The target is the nitrogen regulatory protein from Clostridia.

Target sequence: MKKLEIITRPEKLDIVKRILAKNEYSGMTVTAAMGCGHQKGVLKEFEQLNLDINLLPKIQIMTVVMDEDAEDIIQELQQQLSTGAVGDGKIFVSDVMDVIRIRTGERGEKTL

Starting binder, a nanobody: EVQLVESGGGLVQPGGSLRLSCAASGFTLSAVNSAWFRQAPGKEREFVAESFRNGREIYGASVVGRFTMSRDDSKNTVYLQMNSLRAEDTAVYYCAATSAGSKSIDFDYWGQGTLVTVSS

Predicted structure:
């Protein structure tokens, strides 16, 4: 099993939802985030602290997929989320040894 | 010849309801994924809803809880029930469908659109 952590622009959420749903995955966790990258500028709250931090709105989407599906999903995510501009985000991919459904104690791929 | 034809657009007051229809010809809607998109003047096309051939439905964040898709396989038609309409829902609404066996989220077929205007 692979965990996908997708950091992208907030307006791309529907694209991610559609890609996962098409591949028959329904489970995802969405977190609102602020990202720092190559962009220049200072957020108003950091100006008062004299900090040079350049943060922009992002979302982080976490989901777990089967190993056999992972590469196809990653490729479509990269193609559909990319604008070619700085701030497009990243996909972090990691191995997942096990998944446990809290409600039932079920383990592994059947929890997906 | 593959065609998607939207209908049911019109003028409606805020808080009202409207049901859009998308009739398909030249292919079977139950064998593909179908979707609704919308485009307001001067804005990019926005995802509204998608119905997958396995019966799953997903909705755009701006419409979830207010809009519902349904399908009538005997009429080869998909519907969009729009409730609690707001001024920001004013747009041209497009029906779209994949080809059978498509692997992409991109849509192969698009209708010409139907205008929905929400104003008092």
């Amino acid at each position: 099993m692979k965990k996908l952590e997708i950091i992208t622009r907030p307006e791309k959420l529907d694209i991610v939802k559609r890609i996962l749903a098409k591949n028959e995955y329904s489970g995802m966790t969405v977190t609102a985030a602020m990202g720092c990258g190559h962009q220049k500028g200072v957020l108003k709250e950091f100006e008062q602290l004299n900090l040079d931090i350049n943060l922009l709105p992002k979302i982080q989407i976490m989901t777990v997929v089967m190993d056999e599906d992972a590469e196809d999903i990653i490729q479509e995510l990269q193609q559909q989320l990319s604008t070619g501009a700085v701030g497009d985000g990243k996909i972090f991919v990691s191995d997942v040894m096990d998944v446990i459904r809290i409600r039932t104690g079920e383990r592994g791929e059947k929890t997906l | 010849e593959v065609q998607l034809v939207e209908s049911g657009g019109g003028l409606v007051q805020p808080g009202g309801s409207l049901r859009l229809s998308c009739a398909a010809s030249g292919f079977t809607l139950s064998a593909v994924n179908s979707a609704w998109f919308r485009q307001a003047p001067g804005k990019e096309r926005e995802f509204v809803a998608e119905s997958f051939r396995n019966g799953r439905e997903i909705y755009g964040a701006s419409v979830v809880g207010r809009f519902t898709m349904s399908r009538d396989d005997s009429k080869n038609t998909v519907y969009l029930q729009m409730n609690s309409l707001r001024a920001e829902d004013t747009a041209v609404y497009y029906c779209a469908a994949t080809s059978a066996g498509s692997k992409s989220i991109d849509f192969d077929y698009w209708g010409q659109g139907t205008l929905v205007t929400v104003s008092s």

The changes in binding described here are computed predictions, as are the structures; none has been measured.

Residues are counted straight along each chain. The first mutant carries K103F. Binder K103 sits in CDR3, the long third loop, and its backbone hydrogen-bonds to K22, on a helix of the target. What happens when the lysine side chain gives way to a phenylalanine ring?

Prediction: the mutant scores far below the parent sequence, which stays as it is. The model finds no placement for F103 that can be trusted, so no new contacts can be read. The old contact runs through the backbone and does not by itself explain so large a loss; a bulky, greasy ring may simply suit this spot poorly.

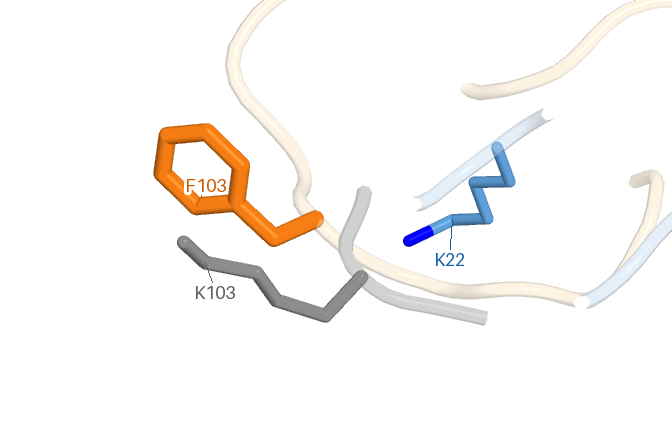
Binder edit K103F, laid onto the earlier design's pose, near target K22; the old side chain is gray, the new one orange and the target blue. Here and below, any dashes link polar atoms that lie close in one sampled model; the discussion ignores those that don't recur across predictions.

The next mutant joins three edits, I58L/S102G/S104D. In CDR2, binder I58 rests against target K17, R18 and A21. In CDR3, S102 only grazes target K22, while S104 hydrogen-bonds with target E76. Does the trio score above or below the parent sequence?

Prediction: far below, and the parent sequence is unchanged. The binding pose is no longer dependable, so the new residues have no contacts to report. One likely problem is D104, which would bring a negative charge towards the negative E76, but the edits came together and the blame cannot be divided.

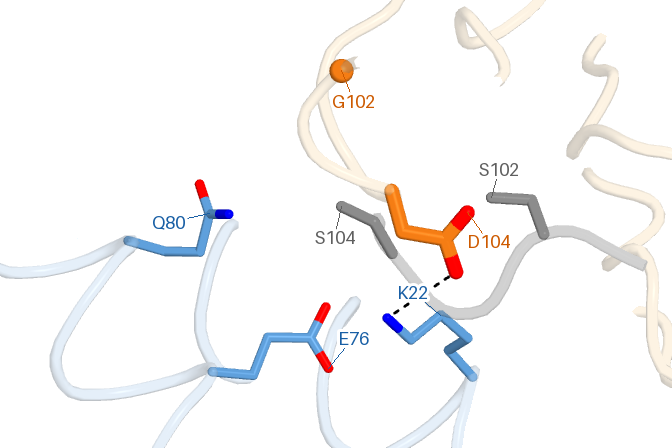
Binder edits S102G and S104D, with target K22, E76 and Q80.

Now S104T alone. The parent's S104 hydrogen-bonds with target E76, and threonine keeps the hydroxyl while adding a methyl group. Does that small addition matter?

Prediction: the mutant is superior by the score, and T104 is carried forward. In the model the hydrogen bond to E76 is no longer listed; T104 instead makes light contact with target K22, E76 and Q80. The gain may come from the extra methyl group brushing several neighbours, though contacts this faint explain it only in part.

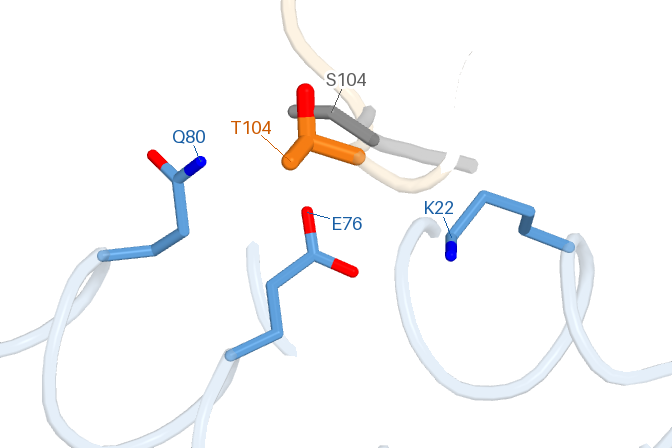
Binder edit S104T, with target K22, E76 and Q80.

The next mutant is E50W/F52E/I105Y. Binder E50, in CDR2, forms a salt bridge with target R18. Its neighbour F52 lies against target A21 and K22. In CDR3, I105 hydrogen-bonds through its backbone to target R18 and E76, and its side chain nestles among R18, I19, K22, E76 and Q80. How does the interface take all three changes?

Prediction: the modelled interface deteriorates severely, and the parent sequence stands. No reliable pose emerges for any of the new residues. Tryptophan has no charge with which to answer R18, so the loss of the salt bridge is a plausible contributor, but the three edits cannot be told apart here.

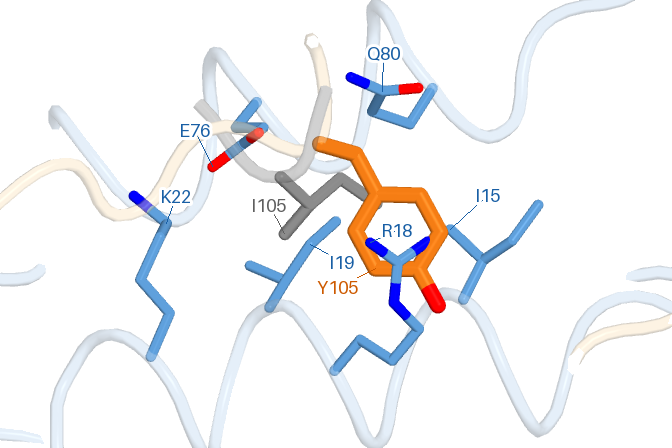
Binder edit I105Y, laid onto the earlier design's pose, with target R18, I19, K22, E76 and Q80 among the residues drawn.

Consider N54L/F107E. Binder N54, in CDR2, makes only slight contact with target E24, in a loop. F107, near the end of CDR3, lies against target R18. Would a greasy residue at 54 and a negative one at 107 serve better?

Prediction: the mutant scores far below the parent sequence, which remains in place. The model cannot settle where L54 and E107 go. On charge alone, E107 ought to suit the positive R18, so the earlier contacts do not account for the result. Swapping a polar side chain for a greasy one at 54 may be part of it, but the pair is not separated.

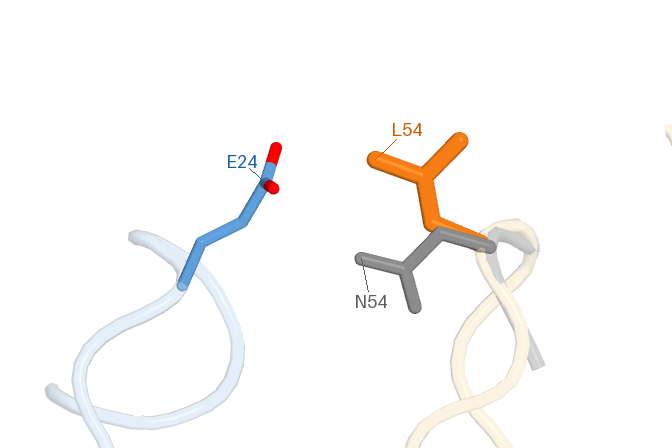
Binder edit N54L, laid onto the earlier design's pose, with target E24.

The next mutant is K103R/T104G, two neighbours in CDR3. The backbone of K103 hydrogen-bonds to target K22, and T104 lightly meets target K22, E76 and Q80. One edit keeps a positive charge; the other removes a side chain altogether. Which way does the score move?

Prediction: sharply down, so neither edit is kept. The predicted pose is too uncertain to show what R103 and G104 touch. Glycine has no side chain to offer and makes a loop more flexible, which may unsettle this stretch. Still, R103 was changed at the same time and could share the cause.

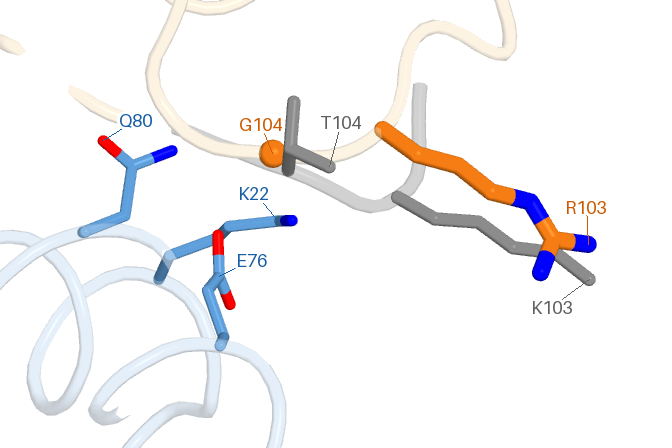
Binder edits K103R and T104G, with target K22, E76 and Q80.

In T104H/I105T, the light contacts of T104 with target K22, E76 and Q80 are put at stake along with those of I105. The latter holds target R18 and E76 through its backbone and sets its side chain against R18, I19, K22, E76 and Q80. Can histidine and threonine take over?

Prediction: the mutant is inferior by a wide margin, and the parent sequence stays. Neither new residue has a position the model supports. Threonine is smaller and more polar than isoleucine, so it probably fills the greasy contact at 105 less well; what histidine contributes remains unknown.

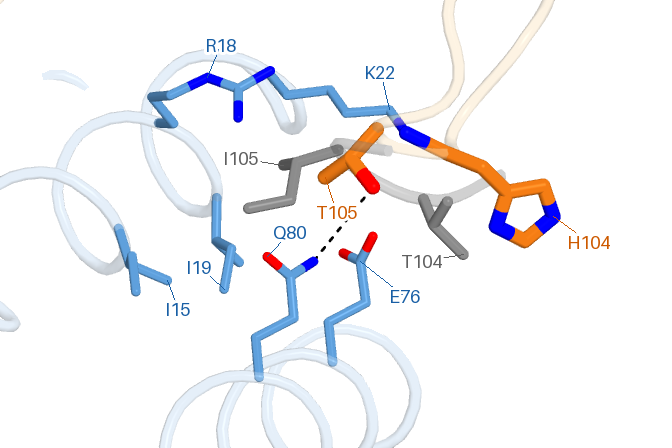
Binder edits T104H and I105T, with target R18, I19, K22, E76 and Q80 among the residues drawn.

The next mutant is G101S/K103S/D106T, all in CDR3. G101 has no lasting contact with the target. K103 hydrogen-bonds to target K22 through its backbone, and D106 hydrogen-bonds with target Q80. All three replacements are small and carry a hydroxyl. Is that enough?

Prediction: no; the score falls far below that of the parent sequence, which is retained. The pose is not trustworthy, so the fate of each contact is unknown. Threonine is shorter than aspartate and may fail to hold Q80, but with three edits at once this is only one possibility.

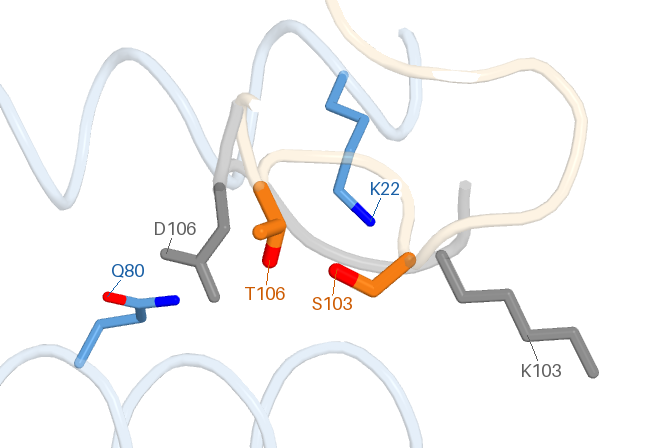
Binder edits K103S and D106T, laid onto the earlier design's pose, with target K22 and Q80.

D106Y tests position 106 alone. D106 hydrogen-bonds with target Q80, and tyrosine can also hydrogen-bond, but from the end of a much larger side chain. Does the larger residue improve matters?

Prediction: the modelled interface deteriorates greatly, and D106 stays. No contact can be assigned to Y106 with any confidence. Since this is the only edit, the loss belongs to it, and the likeliest reason is size: the place held by a compact aspartate may have no room for a bulky ring.

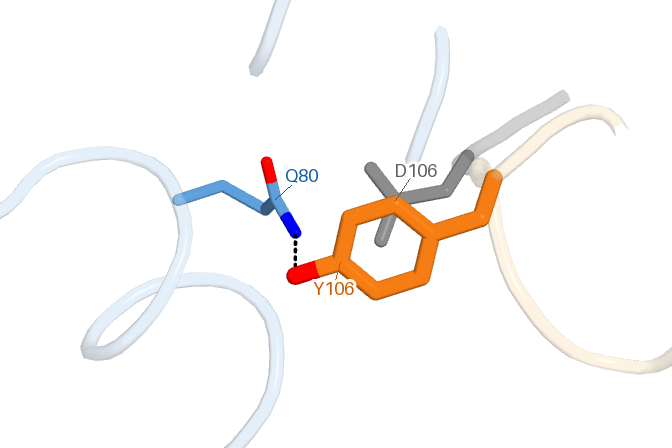
Binder edit D106Y, with target Q80.

T104Y returns to position 104 by itself. T104 has only faint contact with target K22, E76 and Q80, so there might seem to be room for a larger side chain to reach more of the target. Does it pay?

Prediction: the mutant scores below the parent sequence, plainly though not drastically, and T104 is kept. This time the model does give a readable pose, in which Y104 lies against target E76. The ring gains a firmer contact and the score still drops. Perhaps the bulk costs more than the contact returns, since E76 is charged and offers little to a greasy ring.

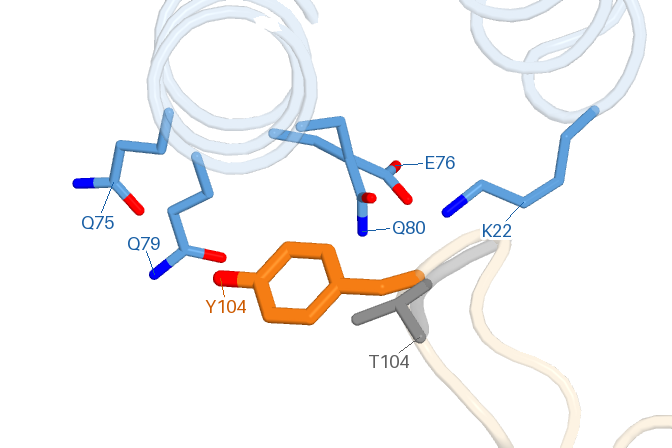
Binder edit T104Y, with target K22, E76 and Q80 among the residues drawn.

In I58L/K103Y, binder I58 rests on target K17, R18 and A21, and K103 uses its backbone to reach target K22. Leucine has the same number of atoms as isoleucine in a different shape, while tyrosine is a large ring in place of a charged chain. What does the pair do?

Prediction: it scores far below the parent sequence, and both old residues remain. The model offers no dependable view of L58 or Y103. An aromatic ring at 103 also did badly when F103 was tried alone, so Y103 may well be at fault, but L58 cannot be cleared.

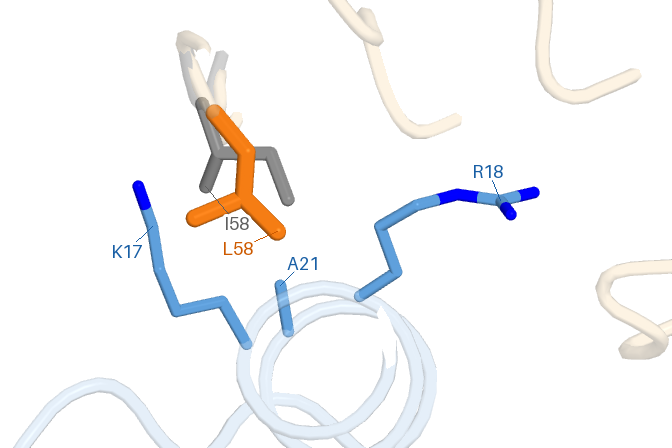
Binder edit I58L, laid onto the earlier design's pose, with target K17, R18 and A21.

Next comes D106N/F107L. D106 hydrogen-bonds with target Q80, and F107 lies against target R18. Asparagine matches aspartate in size but lacks its charge; leucine is greasy like phenylalanine but smaller. Is the parent sequence better with or without them?

Prediction: with them. The mutant is superior by the score, and both edits are carried forward. N106 keeps the hydrogen bond to Q80, while L107 only skims R18. The neutral Q80 has no need of a charged partner, which may be why asparagine serves well. How the gain divides between the two edits is not shown.

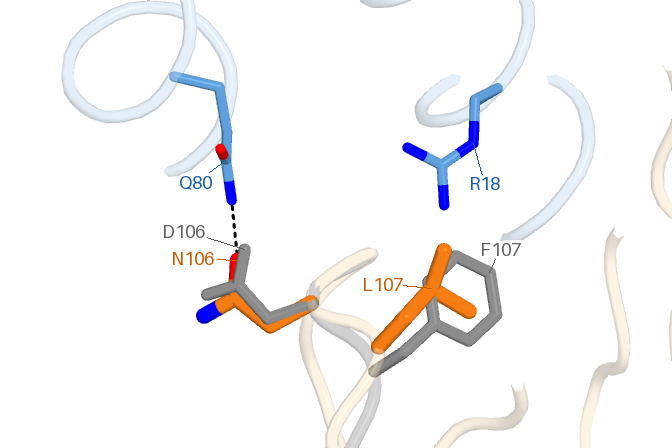
Binder edits D106N and F107L, with target R18 and Q80.

The next mutant is R56I/T98S. In the current parent sequence, the side chain of R56, in CDR2, hydrogen-bonds to the backbone of target E24 and lies against that residue. T98, at the base of CDR3, has no lasting contact with the target. Can the interface spare the arginine?

Prediction: it can, by the model's account. The mutant scores above the parent sequence, and I56 and S98 are both carried forward. I56 still rests against E24 but no longer hydrogen-bonds there, and S98 remains clear of the target. A greasy isoleucine is easier to bury than a charged arginine, which may repay the lost bond, though T98S could also have a share.

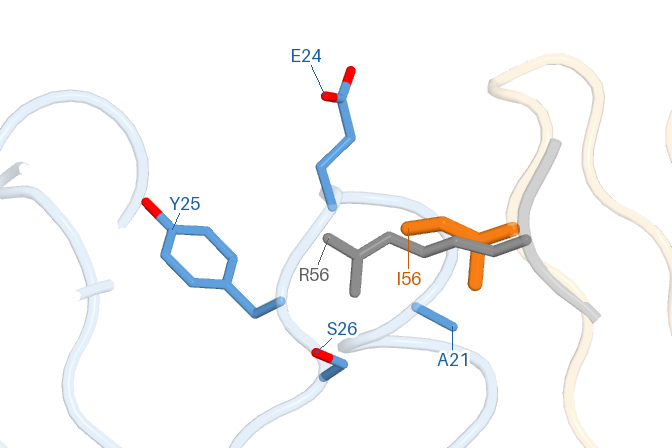
Binder edit R56I, with target A21 and E24 among the residues drawn.

Consider S34A/L107F. S34, in CDR1, has no steady contact with the target, and L107 makes only slight contact with target R18. The second edit restores the phenylalanine of the starting design. Does the interface welcome it back?

Prediction: the mutant is inferior by the score, clearly but not severely, and S34 and L107 stay. F107 does settle against R18 again, and I56 now also meets target A21. Against that, the N54 side chain loses its hydrogen bond to the backbone of target K22. That loss may outweigh the added greasy contact, though S34A could matter too.

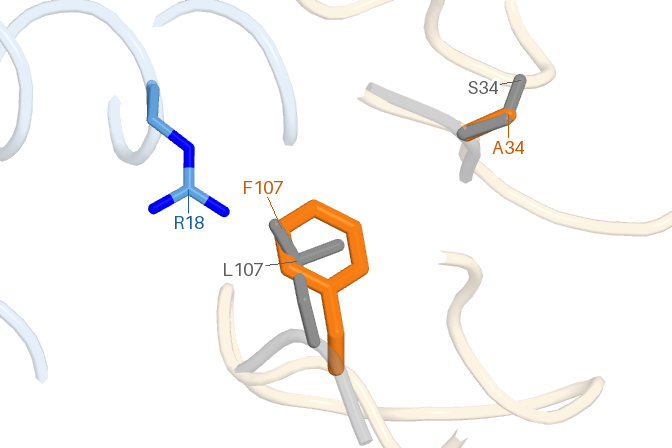
Binder edits S34A and L107F, with target R18.

The next mutant is N33D/E57T/A100P, spread over CDR1, CDR2 and CDR3. None of the three old residues has a lasting contact with the target. Can edits at such positions change anything?

Prediction: the modelled interface improves, and all three edits are carried forward. D33 now forms a salt bridge with target K22, while T57 and P100 stay out of contact. Nearby, the backbone hydrogen bond to K22 passes from K103 to S102. The new pairing of opposite charges is the most visible reason for the gain, but the other two edits are not ruled out.

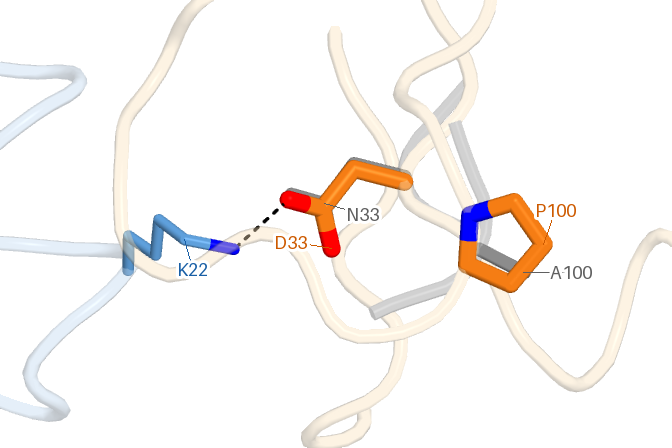
Binder edits N33D and A100P, with target K22.

I58W/Y59E changes two neighbours in CDR2. I58 rests on target K17, R18 and A21, and the backbone of Y59 hydrogen-bonds to K17. The mutant offers a much larger greasy side chain and, beside it, a negative charge near a positive lysine. How does it fare?

Prediction: it scores far below the parent sequence, which is unchanged. W58 meets only K17, E59 has no steady contact, and the hydrogen bond from the N54 side chain to the backbone of target K22 disappears. Tryptophan is probably too large to fit as isoleucine does, though the two edits are not separated.

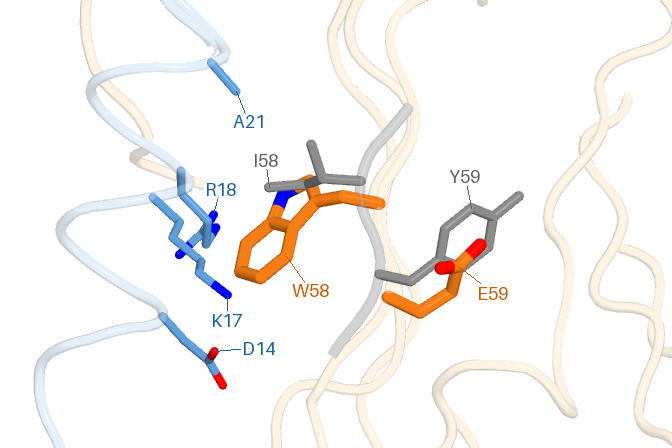
Binder edits I58W and Y59E, with target D14, K17, R18 and A21.

Y59N now tests position 59 alone. The parent's Y59 hydrogen-bonds to target K17 through its backbone. Does losing the aromatic side chain carry a cost?

Prediction: hardly any; the mutant and the parent sequence score about level, and Y59 is kept. N59 makes the same backbone hydrogen bond to K17. Because that contact does not depend on the side chain, exchanging one side chain for another may matter little here.

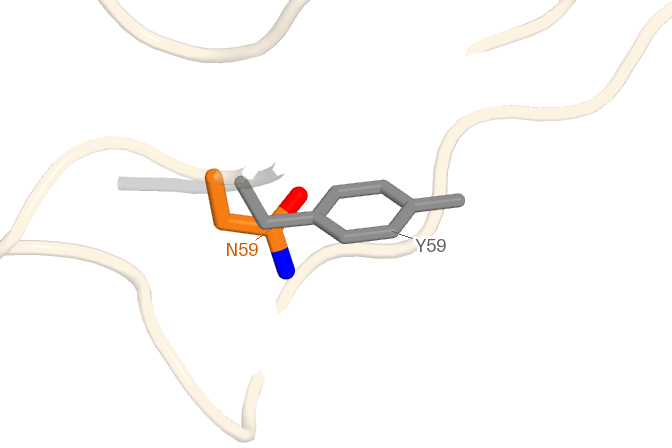
Binder edit Y59N, where no target residue is close enough to be drawn.

In E50Q/Y59D/I105Q, E50 is in a salt bridge with target R18, and Y59 hydrogen-bonds to target K17 through its backbone. I105 holds target R18 and E76 by its backbone, with its side chain among R18, I19, K22, E76 and Q80. Glutamine is close to glutamate in size but uncharged. Is similar size enough?

Prediction: the mutant is inferior by a wide margin, and the parent sequence stands. None of the three new residues has a credible position. Q50 cannot form a salt bridge, and Q105 puts a polar group where a greasy one had been. Either could be costly, but the trial does not show which is.

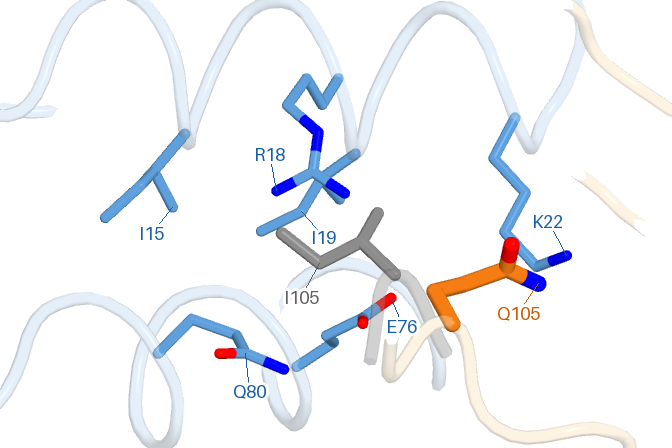
Binder edit I105Q, laid onto the earlier design's pose, with target R18, I19, K22, E76 and Q80 among the residues drawn.

E50W/F52G/I56K alters three positions in CDR2. E50 pairs with target R18, F52 lies across target R18, A21 and K22, and I56 rests against target E24. Could a lysine beside the negative E24 make up for what the other two edits remove?

Prediction: it does not. The modelled interface deteriorates severely, and the parent sequence is kept. The pose cannot be relied on, so any pairing of K56 with E24 is unconfirmed. The mutant gives up both the charge at 50 and the whole side chain at 52, a likely but unseparated pair of causes.

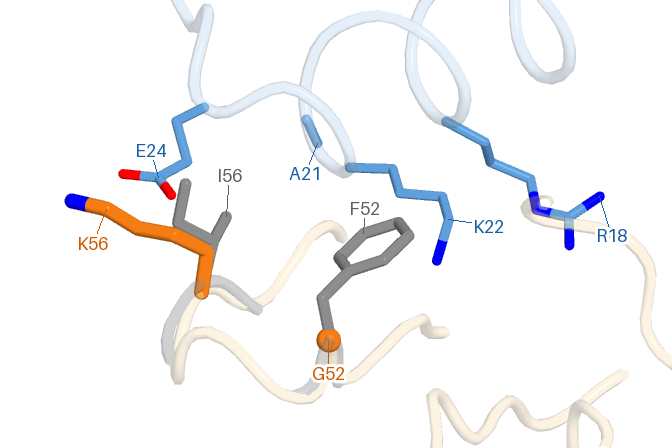
Binder edits F52G and I56K, laid onto the earlier design's pose, with target R18, A21, K22 and E24.

The best design overall is therefore the parent sequence left after the N33D/E57T/A100P trial. It carries N33D, R56I, E57T, T98S, A100P, S104T, D106N and F107L, and it scores far above the starting binder.

Final design: EVQLVESGGGLVQPGGSLRLSCAASGFTLSAVDSAWFRQAPGKEREFVAESFRNGITIYGASVVGRFTMSRDDSKNTVYLQMNSLRAEDTAVYYCAASSPGSKTINLDYWGQGTLVTVSS

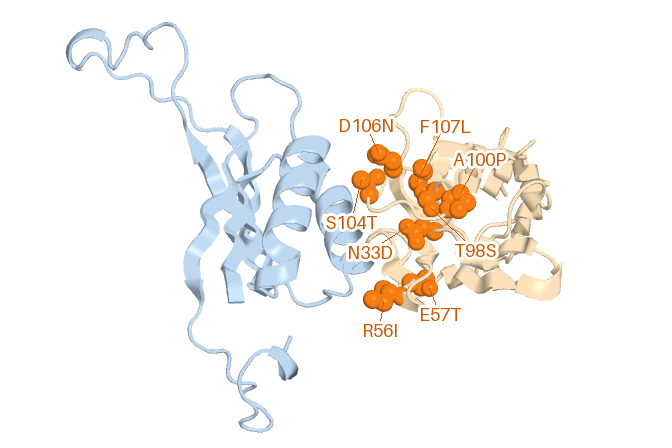
The whole final complex, with the target in pale blue, the binder in pale orange and the side chains that differ from the start as orange spheres.

What does this target want from a binder? The predictions favor side chains matched to a helix rich in positive charge, K17, R18 and K22, with E76 and Q80 alongside.

Negative residues serve at two positions: E50 opposite R18, and D33 opposite K22. Every mutant that neutralized E50 scored far lower, though always with other edits present. D33 arrived in company too, but its salt bridge is visible in the model.

Greasy side chains of the right shape suit 52, 58 and 105. F52 covers R18, A21 and K22; I58 covers K17, R18 and A21; I105 sits at the centre of the CDR3 contact. Every replacement tried at these positions did much worse, again always in combination. At 56, isoleucine beside E24 looks better than arginine, with the same caution.

Position 104 favors the small threonine. It beat serine and tyrosine in single edits, while aspartate, glycine and histidine failed in mixed company. Position 106 wants a compact partner for Q80: asparagine keeps the bond, and tyrosine alone was very costly. Leucine looks preferable to phenylalanine at 107, though a second edit was present in both comparisons.

At 103 lysine is best left alone: phenylalanine failed by itself, and arginine, serine and tyrosine failed alongside other edits. Position 59 is more forgiving, since asparagine keeps its backbone bond at almost no predicted cost.

The things to avoid are large rings at 103, 104 and 106, and the loss of the charge at 50 or of the greasy surface at 52 and 105. An added contact is not a gain in itself: Y104 and F107 both touched the target more firmly in mutants that scored lower.